An exposed β-strand poses a mixed chemical problem: its backbone offers hydrogen bonds, while the polar, charged and greasy side chains around it each ask for a different partner. The site on this FeoA domain-containing protein from Lachnospiraceae was such a surface, built mostly of strands with a helix alongside. The binder was a nanobody, numbered here sequentially along the chain. All structures and binding effects described are computational predictions, not measurements.

Target sequence: MESLMNAKSGEVCTIKWMVGNPAVMDWIRGYDIEEGSQIQVIQQYSGSVIIGHGGVRLALDKTTAERIKI

Starting nanobody: QVQLVESGGGLVQAGGSLRLSCAASGNIYSMRNMGWYRQTPGSQRELVATIFIEGGSTAGNTNYVDSVKGRFTISGDNAKNTVYLQMSSLKPEDTAVYYCNLLNIPGFGSRVDEYWGQGTQVTVSS

Computed backbone of the complex, before any changes:
Amino acid sequence: MESLMNAKSGEVCTIKWMVGNPAVMDWIRGYDIEEGSQIQVIQQYSGSVIIGHGGVRLALDKTTAERIKI
Amino acid sequence: QVQLVESGGGLVQAGGSLRLSCAASGNIYSMRNMGWYRQTPGSQRELVATIFIEGGSTAGNTNYVDSVKGRFTISGDNAKNTVYLQMSSLKPEDTAVYYCNLLNIPGFGSRVDEYWGQGTQVTVSS
């Protein structure tokens, strides 16, 4: 099981599970991004990532990306 | 607000080269992702190349879709808030409208604002 923090830029991933700070994960879920969602890794930078899902773009820090498994 | 202006498209023969430019103006953060996407009629926009920019010109992280690796190069000129796409060894399948994209990043742990240019046509004749 691989962490989102290690995903390659350009990669399309399916989220397997999200287990981390509940407030942060609930914020992400508020954009309809959850387990089973397909996301694109738009850019990866030192473990931090920018992801896309539909029309939404989120910048996630390394700690958050580490806790999202793909 | 941010505005993006693309230029450099046109008609070129297969094997030829073009350089696209995208000038950004407005309230642009020091941390942003810029890139190029392309679209043909009836298809979704496809990511072509991106560059992550933080502060001055030092970030430099780039990404390319596999079909353009080794042929296209994305670069930036932070003094002009401009990114370029140098396209070489062009093929007819590269024919598309090319759109500049900017993700304005207030910080990690945030939703980012996304901006698009109006597009520039690239046509590669066989």

At the start, the binder's CDR3 paired backbone to backbone with target R57 and A59, while CDR1, CDR2 and nearby framework residues gathered around target Q43, Y45 and I50. Every replacement below was made in the binder and judged against the best design so far.

For E114Y, the predicted binding outlook was negative. The CDR3 glutamate had formed a salt bridge with target R57. Tyrosine still lay against that arginine and hydrogen-bonded to the backbone of target G55, but this apparently did not repay the lost charge pairing. Binder N61 also lost its backbone hydrogen bond to target Q43.

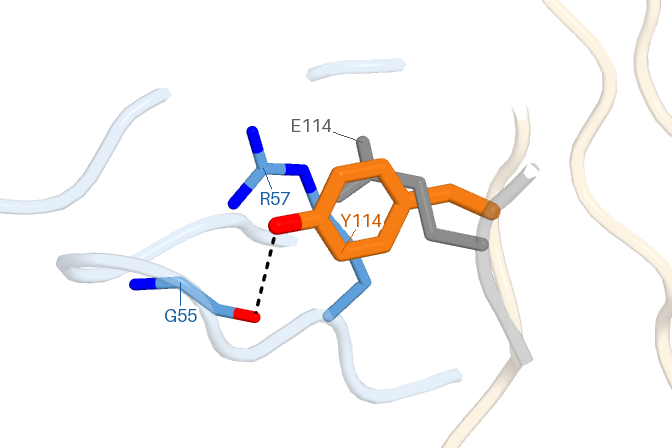
E114Y beside target G55 and R57, with the old side chain gray, the new one orange and target residues blue. Throughout, dashed lines are the polar contacts of just the one model drawn; the text follows the consensus of the predictions, so the two can differ.

Our model suggested that I51P left recognition of the target about the same. This CDR2 position only grazed target Q43, as isoleucine or as proline, and binder N61 slipped off target Y45 at no evident cost. Isoleucine stayed.

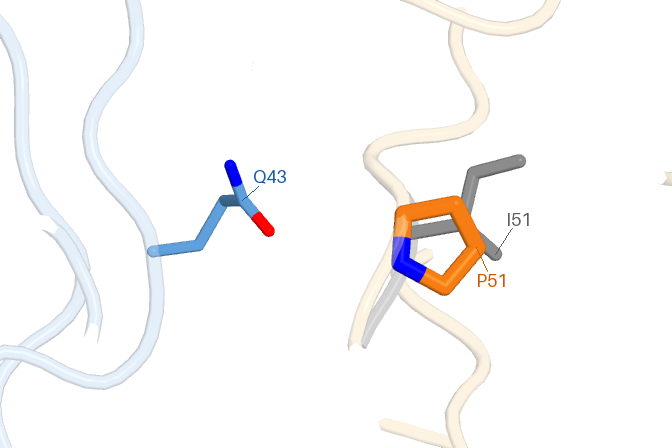
I51P beside target Q43.

With S110G in place, predicted binding fell sharply. The backbone hydrogen bond from this CDR3 position to target A59 survived, but neighbouring R111 lost its contact with target L58. Glycine probably left too much freedom in a segment that needed to lie extended along the target's strand.

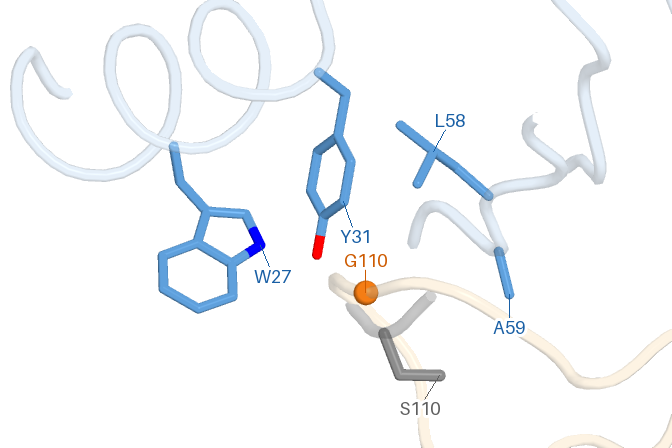
S110G with target W27, Y31, L58 and A59.

With the binder carrying E54T, the complex was expected to be about as stable as before. The CDR2 glutamate had only brushed target Y45, and threonine made no lasting contact, so there seemed little to lose. The replacement was not kept.

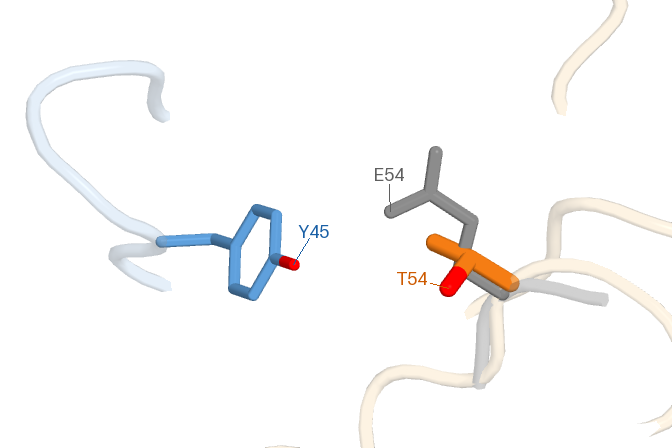
E54T near target Y45.

The S110V variant's affinity was estimated to be higher, and it became the best design so far. Valine made the same backbone bond to target A59 as serine. The other shifts hardly explained a gain: binder L103 left target I42, and binder K69 approached the like-charged target K8. More plausibly, β-branched valine favored the extended backbone that glycine had loosened.

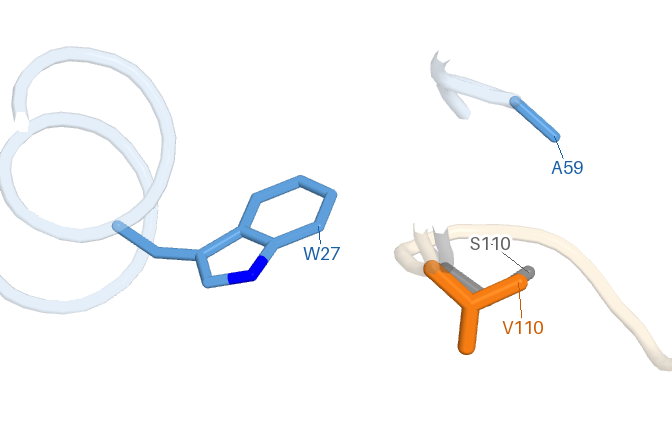
S110V with target W27 and A59.

As far as predicted binding went, F52D was severely detrimental. The CDR2 phenylalanine had rested on target Q43, Y45 and I50, whereas the aspartate variant could not be placed on the target with any confidence. A short, charged side chain was probably costly to bury on this largely nonpolar patch.

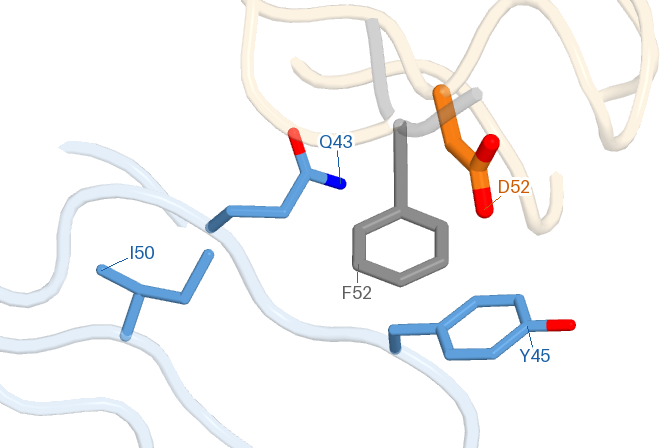
F52D, laid onto the earlier design's pose, with target Q43, Y45 and I50.

The computed outlook for F52Y was strongly negative. Tyrosine kept the contacts with target Q43 and Y45 but lost I50. Since it adds only a hydroxyl, the patch appeared to have little tolerance for extra polarity or bulk at the ring's tip.

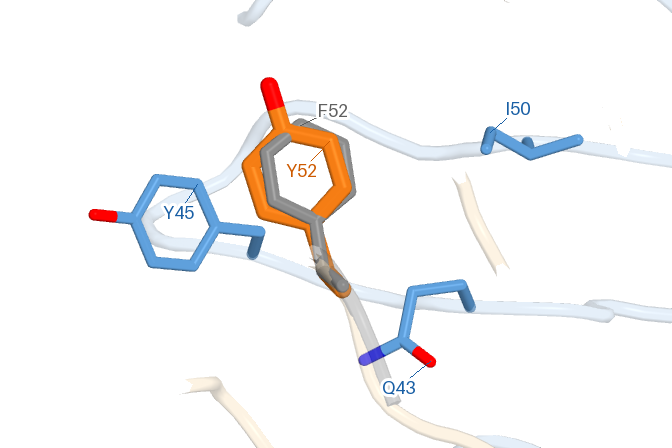
F52Y with target Q43, Y45 and I50.

Our model indicated that R111D greatly hindered recognition. The CDR3 arginine had lain against target Y31, on the helix, and L58, on the strand. Aspartate touched Y31 and hydrogen-bonded to it, but no longer reached L58. The loss of the long aliphatic stem, the reversed charge, or both could have been responsible.

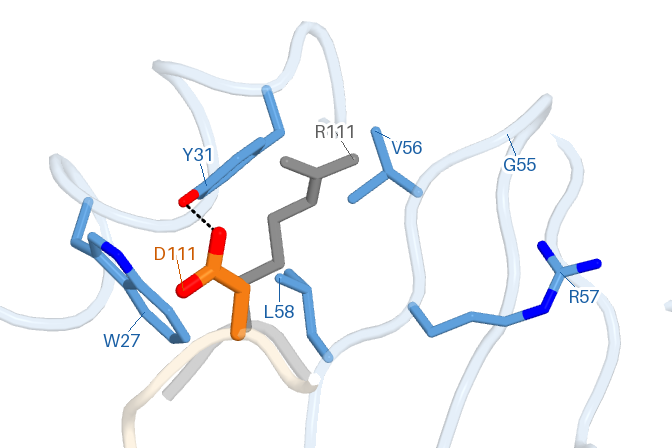
R111D among target W27, Y31, R57 and L58.

With E54Y+R111K in place, modelled binding dropped. In the valine-bearing design, E54 had hydrogen-bonded to target Y45, and tyrosine held no contact in its place. Lysine preserved the positive charge and the packing on target Y31 and L58. Either the lost hydrogen bond or the missing guanidinium group might have mattered, and the pair could not separate them.

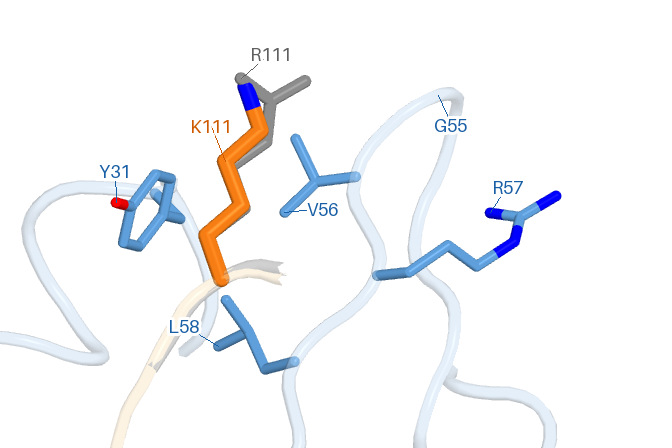
R111K with target Y31, R57 and L58.

Once the binder acquired F52G, the complex was predicted to be far less stable. Without the ring, only a backbone hydrogen bond to target Q43 remained at this position. Binder R32, E54 and I105 made new contacts with target Y45, while binder T50 lost its hydrogen bond to Q43. That rearrangement seemed a poor substitute for a hydrophobic side chain covering the patch.

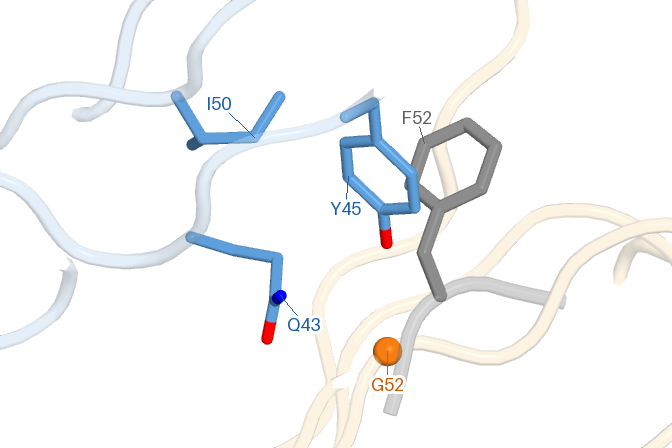
F52G with target Q43, Y45 and I50.

Affinity was estimated to be higher for M31L+F52M, and both replacements were carried forward. In CDR1, leucine settled against target Y45, where the old methionine had made no persistent contact. At position 52, methionine retained all of phenylalanine's partners, target Q43, Y45 and I50, and binder F108 now reached Y45 too. Closer nonpolar packing around that tyrosine was a reasonable explanation, though neither replacement could be credited alone.

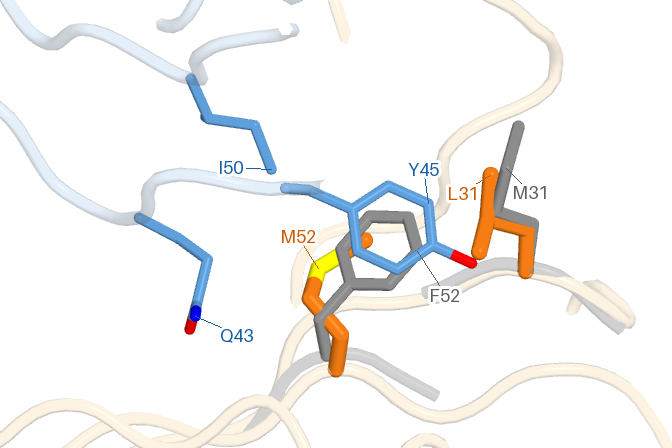
M31L+F52M with target Q43, Y45 and I50.

For predicted binding, G107Y was beneficial, and it joined the best design so far. This CDR3 position scarcely met target A59 before or after, and the new contact lay elsewhere, between framework L47 and target Q40. The contacts offered no direct explanation, although replacing glycine may have steadied the loop.

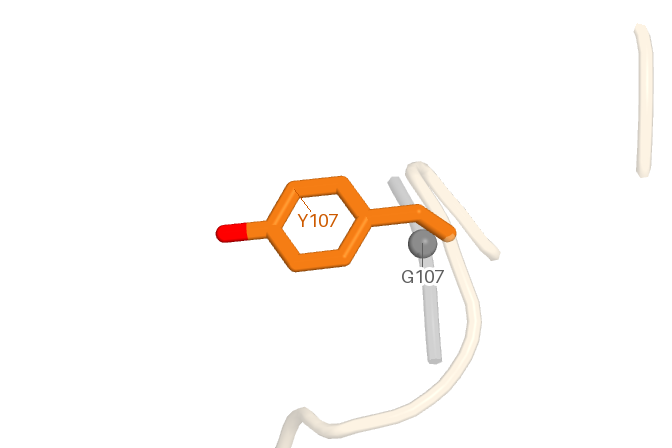
G107Y, with no target residue close enough to be drawn.

The modelled outlook for I105V+F108Y was negative. In CDR3, the shorter valine only skimmed target I50 and A59, where isoleucine had packed firmly on I50. Tyrosine kept phenylalanine's contacts with target S48, A59, L60 and D61 but lost Y45. Binder N61 also gave up its hydrogen bond to the backbone of target Q44. Thinner hydrophobic cover was a likely cause, but the share of each replacement was unknown.

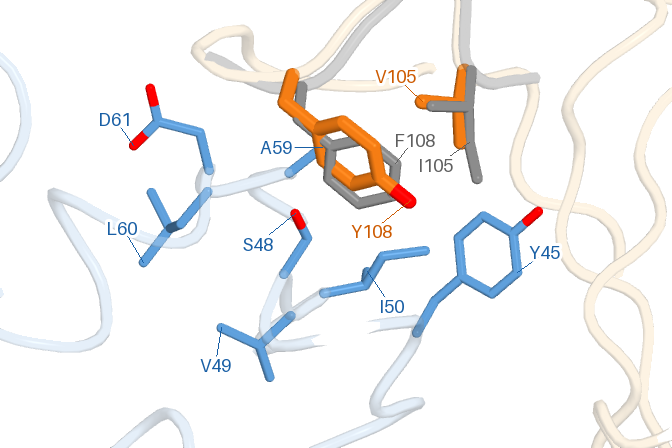
I105V+F108Y with target Y45, S48, I50, A59, L60 and D61.

According to our model, I51T made little difference to recognition, and it was not adopted. Threonine, like isoleucine, sat at the fringe of target Q43. Binder N63 gained a hydrogen bond to target S9 while M52 lost touch with target I50, shifts that perhaps offset each other.

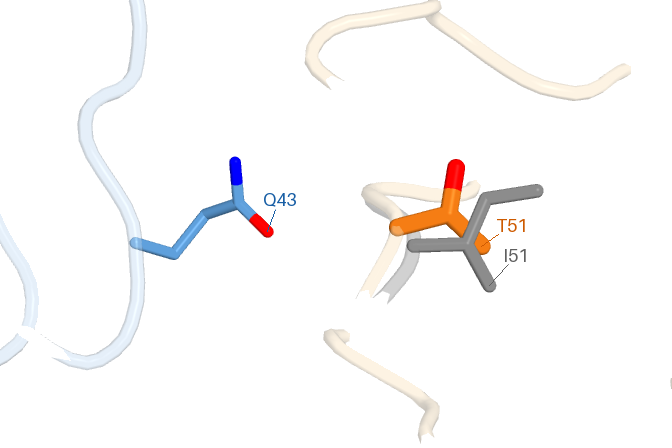
I51T beside target Q43.

With R111Y in place, computed binding fell steeply. Tyrosine made a backbone hydrogen bond to target A59 but gave up arginine's packing on Y31 and L58. The interface shifted more widely: binder F108 left target Y45 and S48, and T50 lost a bond to the target I42 backbone, while framework Y37, N61 and N63 found new contacts. A rigid ring apparently could not follow the path of a long, flexible side chain.

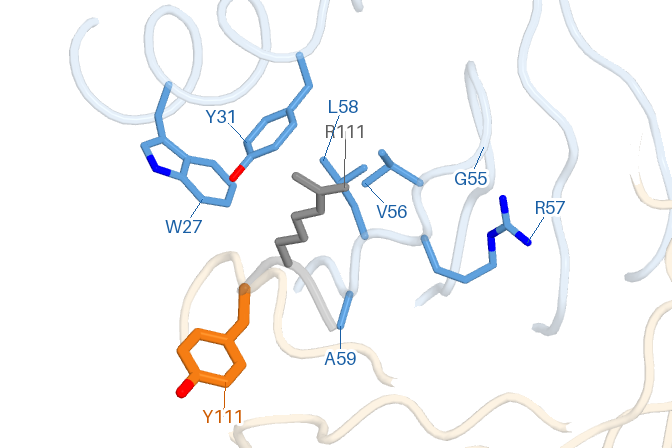
R111Y among target W27, Y31, L58 and A59.

Given I51Y, the complex was expected to remain about as stable, so isoleucine stayed. Even this large ring made only glancing contact with target Q43. Binder L103 gained packing on target I50, and T50 lost its bond to the target I42 backbone. As with proline and threonine, the side chain at position 51 seemed to contribute little.

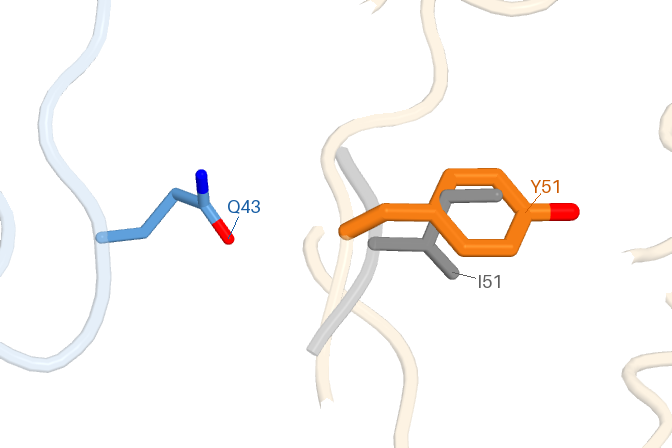
I51Y beside target Q43.

The F108W variant's estimated affinity was close to that of the best design so far, and phenylalanine was retained. Tryptophan preserved the packing on target Y45, S48, A59, L60 and D61 and extended it to V49 and I50. There was evidently room for a larger ring, but the wider contact brought no predicted gain.

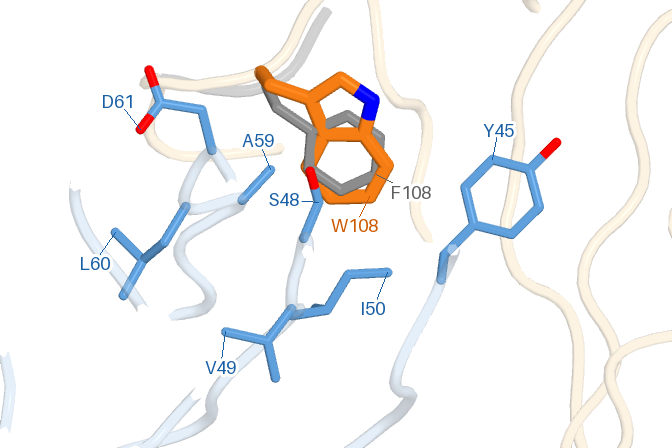
F108W with target Y45, S48, V49, I50, A59, L60 and D61.

The best design overall combined M31L+F52M+G107Y+S110V. Its interface was modelled with confidence, and it was predicted to bind far better than the starting nanobody.

Final sequence: QVQLVESGGGLVQAGGSLRLSCAASGNIYSLRNMGWYRQTPGSQRELVATIMIEGGSTAGNTNYVDSVKGRFTISGDNAKNTVYLQMSSLKPEDTAVYYCNLLNIPYFGVRVDEYWGQGTQVTVSS

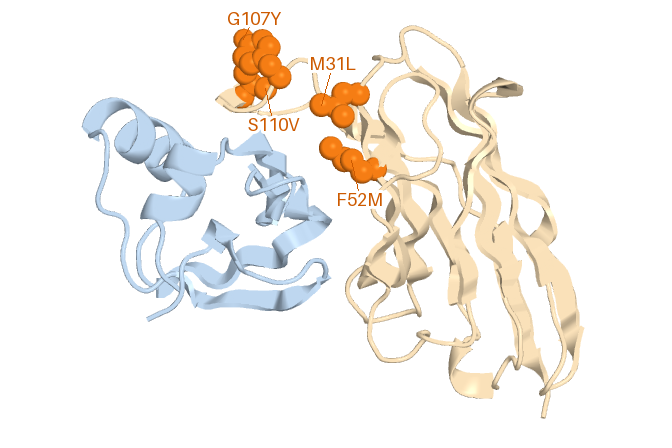
The whole final complex, with the target pale blue, the binder pale orange and side chains that differ from the start as orange spheres.

Taken together, the predictions favored a binder that paired its CDR3 backbone, through positions 109, 110 and 112, with target A59 and R57. Along that stretch they preferred β-branched valine at 110, arginine at 111 lying across target Y31 and L58, and glutamate at 114 to meet target R57. Tyrosine was preferred to glycine at 107, despite making almost no contact.

Over target Y45 and I50, they favored nonpolar cover: leucine at binder 31 together with methionine at 52, isoleucine at 105, and phenylalanine or tryptophan at 108. Binder N33 and T50 supplied hydrogen bonds to target Q43, though neither was varied. Position 51 was permissive, and 54 accepted threonine in the starting design.

The replacements to avoid, by these predictions, were glycine at 52 or 110, aspartate or tyrosine at 52 or 111, and tyrosine in place of the salt bridge at 114, along with the pairs E54Y+R111K and I105V+F108Y.